# Minibinder design against a Gcp-like domain-containing protein

The target was a Gcp-like domain-containing protein from Candidatus Falkowbacteria.

Target sequence (possibly a single domain): MNLVIATENNKYFAVGLGGRKLQSFEILEERYQQSERLLDEIEKIIKKDKNELSDLGRIIVVIGPGDFSALRIGVATANALAYSLGIEVVGVRLNTWWLYLSYEQRLKKVWKVGLRQAQADTSKVKWVEPEYGREPNIG

Starting binder: MKRFRFRFEDEDDPEGEFFQEKFNEFMRRKGGKDFSEEELREMAQILSLILKLYEKYGIPEENFEEFFEFVFRVFQ

Modelled complex:
């Protein structure tokens, strides 16, 4: 079972859960301390599907481009969870064309690309880092 | 004054104190670097998240240094 985490901007964050297809997801408006809400929402979506964190086999996380502070929180959460559970983490870079998609459609793209990357790359990644190659405040 | 205190105001928390002690040891080994107030706030948010995960789900103690390295590197 896979978890996806997307925190590329300071307006919303998203979490999702599923197997081959993204099955459950939440898109949540960012207001205050994103780190506290992100973990709470991950726990909620897993329990809502009557699963446990130990059922996760992979975490997919957006690594950029996007807001630097927001990306750090999502990536740190993904890395810490993956270490705690002994599972792999896969970083996904957003495609510029996905910025024209709805948040749901974008999350589905992240899901699909993340799974494809994990299947194509047999090396296990211990952690991922945010990508810093884009301007942080793209208007 | 030291501005880096990321969680201890409200309650005694033995796991939090242990985690904070390990982070302080790590930072002493790295040598001093001055972080801005904004950087310190952001570091505190990330460290509080990691501590919450340690308390609820367990991050093996042998992995603390890798996480501390990650946090330190992200703010370079």
């Amino acid at each position: 079972m896979n978890l996806v985490i997307a925190t590329e901007n300071n307006k919303y964050f998203a979490v999702g859960l599923g197997g081959r297809k993204l099955q459950s997801f939440e898109i949540l408006e960012e207001r205050y301390q994103q780190s506290e809400r992100l973990l709470d929402e991950i726990e909620k979506i897993i329990k809502k599907d009557k699963n446990e964190l130990s059922d996760l086999g992979r975490i997919i996380v957006v690594i950029g481009p996007g807001d630097f502070s927001a990306l750090r929180i999502g990536v740190a959460t993904a890395n810490a969870l993956a270490y705690s559970l002994g599972i792999e983490v896969v970083g996904v870079r957003l495609n510029t064309w996905w910025l024209y998609l709805s948040y749901e459609q974008r999350l589905k793209k992240v899901w699909k690309v993340g799974l494809r990357q994990a299947q194509a790359d047999t090396s296990k990644v211990k952690w991922v880092e945010p990508e810093y190659g884009r301007e942080p405040n793209i208007g | 004054m030291k501005r880096f205190r990321f969680r201890f105001e409200d309650e005694d928390d033995p796991e939090g104190e242990f985690f904070q002690e390990k982070f302080n040891e790590f930072m002493r080994r790295k040598g001093g670097k001055d972080f801005s107030e904004e950087e310190l706030r952001e570091m505190a948010q990330i460290l509080s998240l990691i501590l919450k995960l340690y308390e609820k789900y367990g991050i093996p103690e042998e992995n603390f240094e890798e996480f501390f390295e990650f946090v330190f590197r992200v703010f370079q």

All structures and outcomes here are computational predictions, untested by experiment.

## Trial 1: I46T and K56E

I46T and K56E, both in the binder's second helix, were predicted to impair binding. Neither this variant nor the starting design settled into a reliable pose, so contacts could not explain the difference. The start remained the running best.

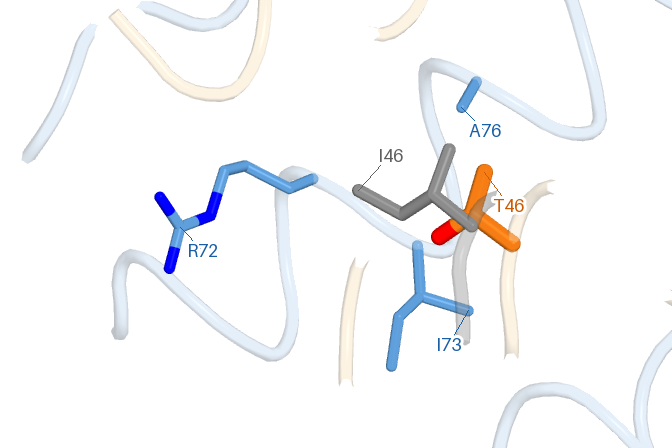
I46T near target Arg72, Ile73 and Ala76, with the old side chain gray, the new one orange and target residues blue. Throughout, dashed lines are the polar contacts of just the one model drawn; a bond that most other predictions lack is treated as absent in the text.

## Trial 2: F26Y and Q45S

Together, F26Y and Q45S were predicted to improve binding. The binder now had a defined pose, in which Ser45 on helix 2 hydrogen-bonded to the backbone of target Ser35. Tyr26, on helix 1, made no lasting contact with the target. Both swaps were kept, though their contributions could not be separated.

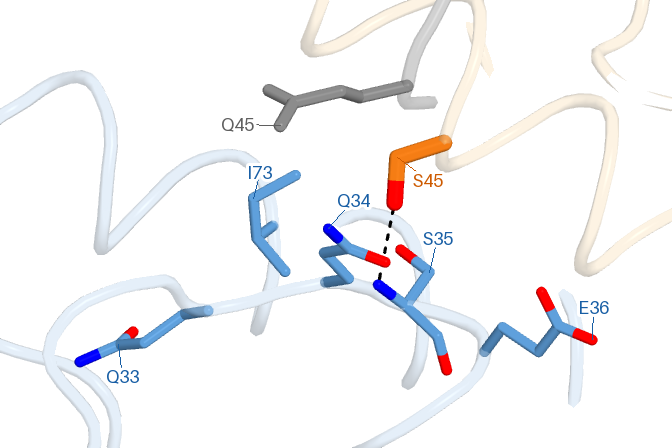
Q45S beside target Gln34, Ser35 and Glu36.

## Trial 3: I46L and V71T

With I46L and V71T, predicted binding improved. Binder Ile46 had rested against target Ala76, while leucine also reached Ser35 and Ile73, suggesting a better-fitting shape. On helix 3, Thr71 retained valine's contact with target Ala80. Binder Ser48 gained a hydrogen bond to target Glu36, and binder Lys52 lost its salt bridge to target Asp40. This became the running best.

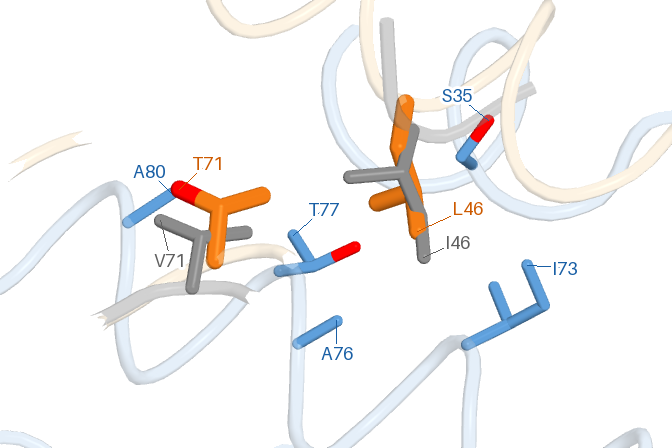
I46L and V71T with target Ser35, Ile73, Ala76 and Ala80.

## Trial 4: K52R and G58L

K52R and G58L were predicted to impair binding severely. Binder Lys52, on helix 2, had only grazed target Leu39 and Asp40. Arginine leaned on Leu39, formed salt bridges with Asp40 and Glu43, and hydrogen-bonded to the Glu36 backbone. Binder loop position 58 made no stable contact either way. These richer contacts did not explain the loss, and both swaps were dropped.

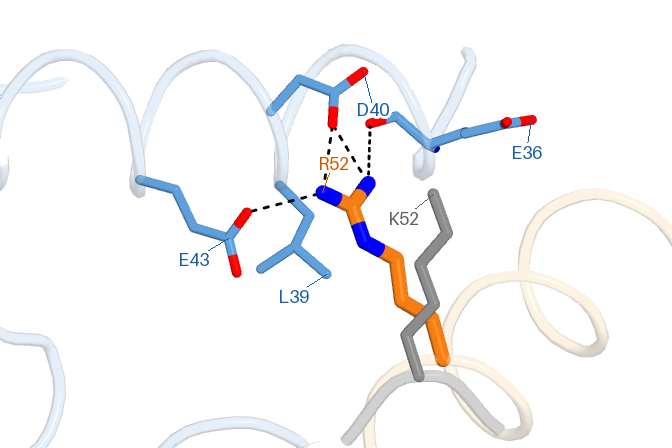
K52R among target Glu36, Leu39, Asp40 and Glu43.

## Trial 5: N63Q and F75Y

The helix 3 swaps N63Q and F75Y were predicted to impair binding and were discarded. Binder residue 63 still only brushed target Tyr83, and Tyr75 lay against target Arg72 as phenylalanine had. The unchanged contacts left the cause unclear.

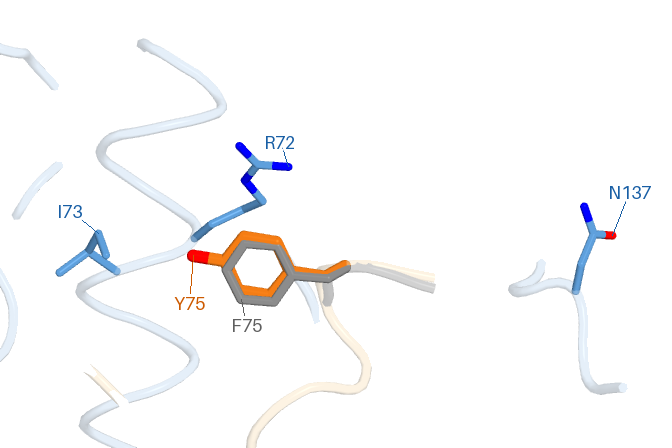
F75Y near target Arg72 and Ile73.

## Trial 6: Y57G and Q76H

Pairing Y57G with Q76H impaired predicted binding. Binder Tyr57 had covered target Ser84 and Leu85, and glycine lost both contacts, a plausible cost that may have included a less stable helix 2. The binder's last residue stayed clear of the target. Binder Lys52 regained its bridge to target Asp40, while binder Leu46 left target Ile73. Neither swap was kept.

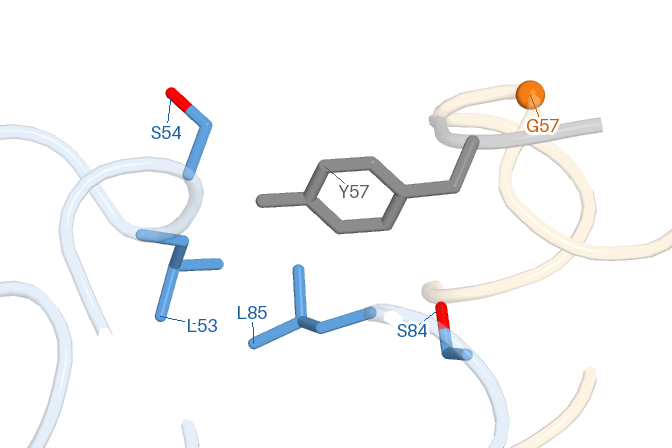
Y57G next to target Ser84 and Leu85.

## Trial 7: K52W and F67V

A large impairment of binding was predicted for K52W with F67V. The variant had no dependable pose and was rejected. Binder Phe67, on helix 3, had sat against target Ala80 and Tyr83, which valine may have been too small to span. Tryptophan also removed a positive charge near target Asp40.

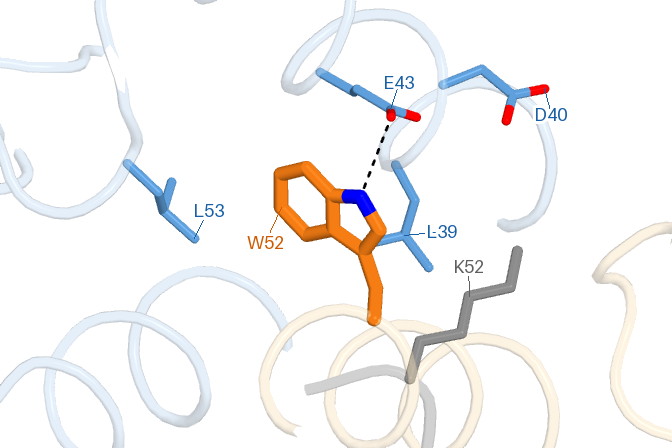
K52W beside target Leu39, Asp40 and Glu43.

## Trial 8: L49Y and F67M

L49Y and F67M were predicted to impair binding sharply. Again the pose became uncertain. Binder Leu49 had nestled against target Leu39 and Thr77, where tyrosine may have been too bulky, and methionine lacked the ring that Phe67 had laid against target Tyr83. The running best stood.

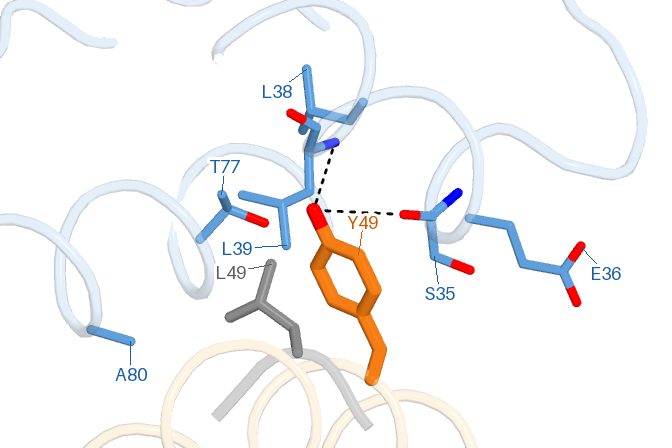
L49Y among target Ser35, Leu39 and Thr77.

## Trial 9: L53N and F70Q

Predicted binding was greatly impaired by L53N and F70Q, and both were dropped. Binder Leu53, on helix 2, had contacted target Ala80, Leu81 and Ser84, while Phe70, on helix 3, had met target Tyr83, Lys126 and Trp127. No reliable pose remained, probably because polar amides were poor substitutes at these largely hydrophobic sites.

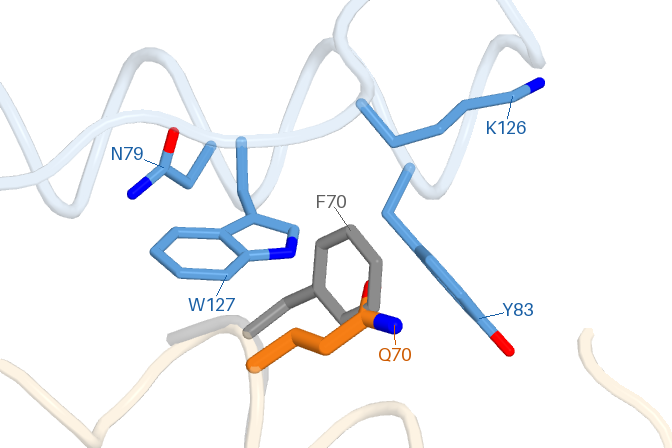
F70Q with target Tyr83, Lys126 and Trp127.

## Trial 10: G58L and F70I

Combining G58L with F70I was predicted to improve binding. Binder Ile70 stayed on target Tyr83 and Trp127 and traded Lys126 for Asn79, while Leu58 remained off the interface. The backbones of binder Asn63 and Val74 gained hydrogen bonds to target Tyr83 and Tyr132, respectively, and Val74 reached target Ala76. The smaller isoleucine may have let helix 3 sit closer. Binder Ser48 lost its hydrogen bond to target Glu36. Both swaps were carried forward.

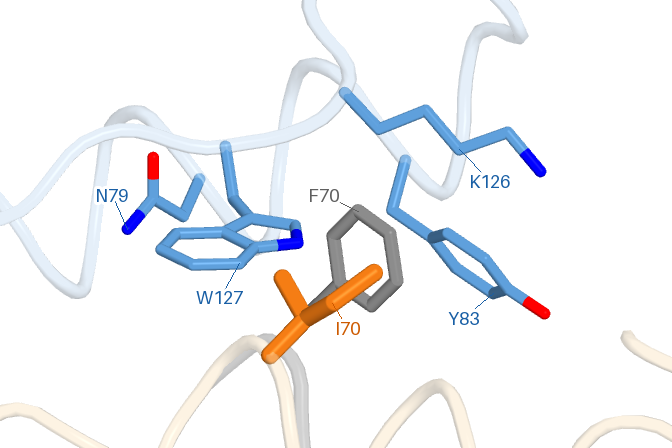
F70I with target Asn79, Tyr83 and Trp127.

## Trial 11: E42T and S45R

On helix 2, E42T and S45R were predicted to impair binding. Binder Glu42 had hydrogen-bonded to target Ser69, paired with Arg72 and touched Ile73, but threonine kept only the Ile73 contact. Arg45 lay along target Gln33 and Glu36 without serine's bond to the Ser35 backbone. These polar losses apparently outweighed gains such as a salt bridge from binder Glu39 to target Arg72. The pair was discarded.

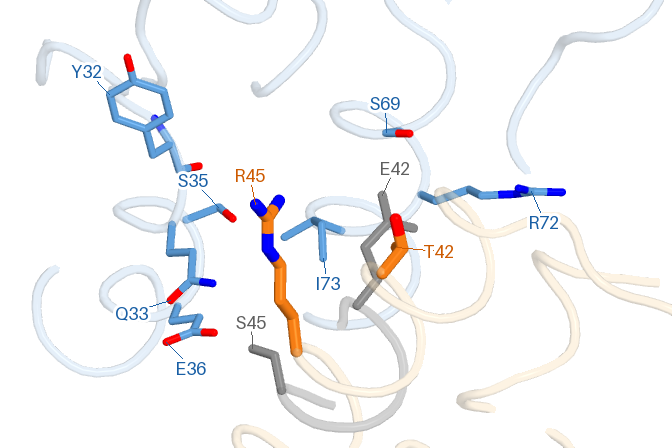
S45R and E42T near target Ser35, Ser69 and Arg72.

## Trial 12: K56I and F75M

For K56I plus F75M, the prediction was severely impaired binding. Isoleucine could not replace the salt bridge from binder Lys56 to target Glu43, and methionine removed the ring lying against target Arg72. With no trustworthy pose, the cause stayed uncertain, and neither swap was retained.

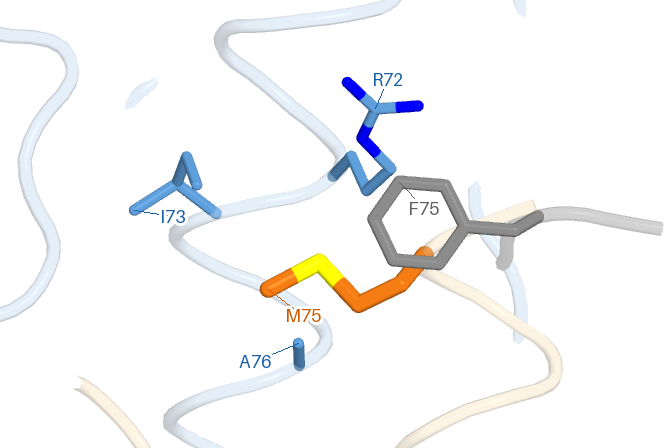
F75M beside target Arg72, Ile73 and Ala76.

## Trial 13: E42Q and L49V

E42Q and L49V improved predicted binding. Binder Gln42 exchanged the salt bridge to target Arg72 for a hydrogen bond, still bonded to Ser69, and added a bond to that residue's backbone. Binder Val49 kept target Ser35 and Leu39, trading Thr77 for Glu36. Polar links also formed from binder Glu39, Ser48 and Lys52 to target Arg72, Glu36 and Glu43, respectively, perhaps because helix 2 seated better. Binder Val74 left target Ala76. This became the running best.

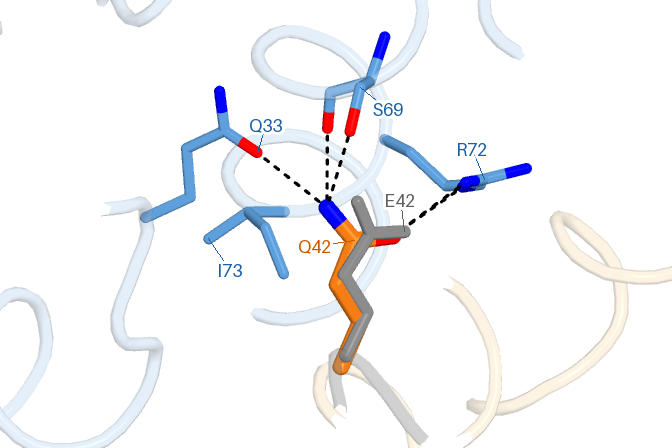
E42Q with target Ser69, Arg72 and Ile73.

## Trial 14: P14A and I59V

P14A with I59V was predicted to impair binding, so the running best stayed. Binder position 14, on helix 1, had no persistent target contact, and loop residue 59 still touched target Ser84. The one gain, a hydrogen bond from binder Ser45 to target Glu36, did not account for the decline.

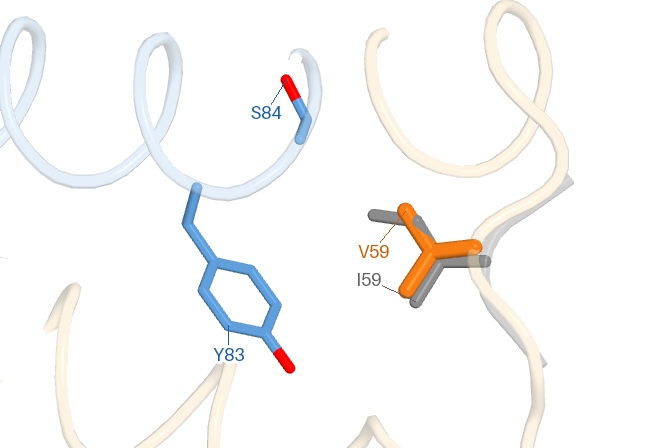
I59V near target Tyr83 and Ser84.

## Trial 15: E9P and K52R

E9P and K52R left predicted binding essentially unchanged and were not adopted. Binder loop position 9 lay off the interface. Arg52 kept lysine's bridges to target Asp40 and Glu43 and added contact with Leu39, while binder Ser45 replaced Ser48 in bonding to target Glu36. Either positive residue seemed acceptable here, so arginine alone may not explain trial 4.

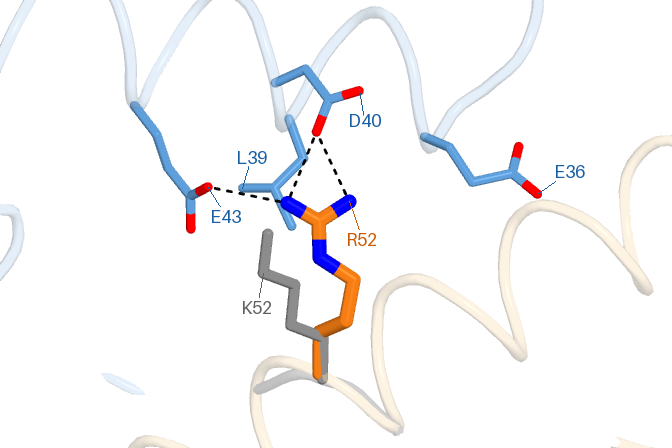
K52R facing target Leu39, Asp40 and Glu43.

## Trial 16: S48A and K56Q

Little change in binding was predicted for S48A and K56Q. Binder Ala48 touched target Glu36 without serine's hydrogen bond, and Gln56 merely skimmed target Glu43 and Leu53, losing the salt bridge. Both polar links therefore appeared dispensable in this design. The running best was unchanged.

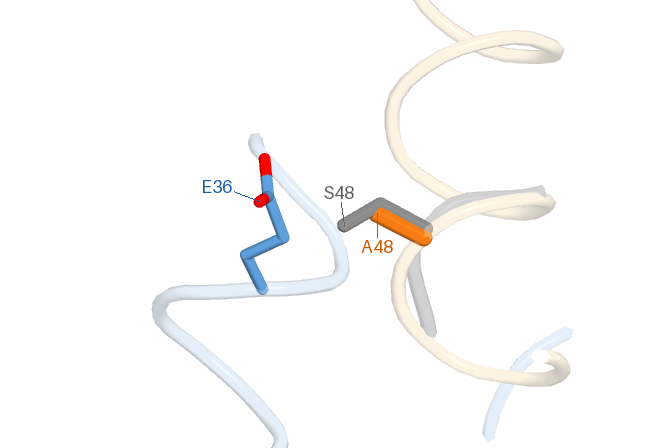
S48A beside target Glu36.

## Trial 17: E66K and R73Q

The swaps E66K and R73Q, on helix 3, were predicted to impair binding and were rejected. Binder Lys66 touched target Tyr83 but lost glutamate's hydrogen bond to it. Binder Gln73 stayed against target Trp127 but could not form arginine's salt bridge with Glu129. Either loss could have contributed.

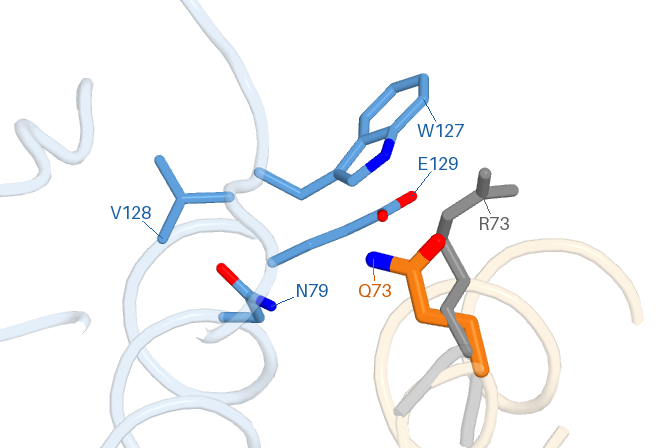
R73Q near target Trp127 and Glu129.

## The final design

The best design came from trial 13 and carried F26Y, E42Q, Q45S, I46L, L49V, G58L, F70I and V71T. It had a confidently modelled interface and was predicted to bind far better than the start.

Final binder: MKRFRFRFEDEDDPEGEFFQEKFNEYMRRKGGKDFSEEELRQMASLLSVILKLYEKYLIPEENFEEFFEITFRVFQ

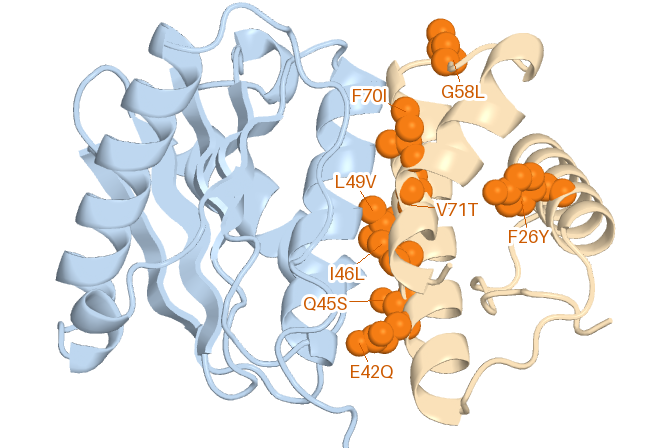
The final complex, with the target pale blue, the binder pale orange and side chains that differ from the start as orange spheres.

## What the target wants from a binder

Because swaps came in pairs, individual preferences remain inferences. The predictions favored a hydrophobic core on helices 2 and 3. Aliphatic binder residues at 46, 49 and 53 covered target Ala76, Leu39 and Leu81, respectively. Binder Phe67 and Ile70 met target Tyr83, while binder Tyr57 and Phe75 lay against target Leu85 and Arg72.

Around that core, the models favored binder Gln42 bonding to target Ser69 and Arg72, a small Ser45 at the target Ser35 backbone, and a positive residue at 52 facing target Asp40 and Glu43. They also favored keeping binder Glu66 and Arg73 opposite target Tyr83 and Glu129. Binder positions 48 and 56 tolerated alanine and glutamine.

The predictions argued against polar amides at binder positions 53 and 70, bulky aromatics at 49 and 52, and removing the rings at 57, 67 or 75. Extra contacts alone did not guarantee better predicted binding.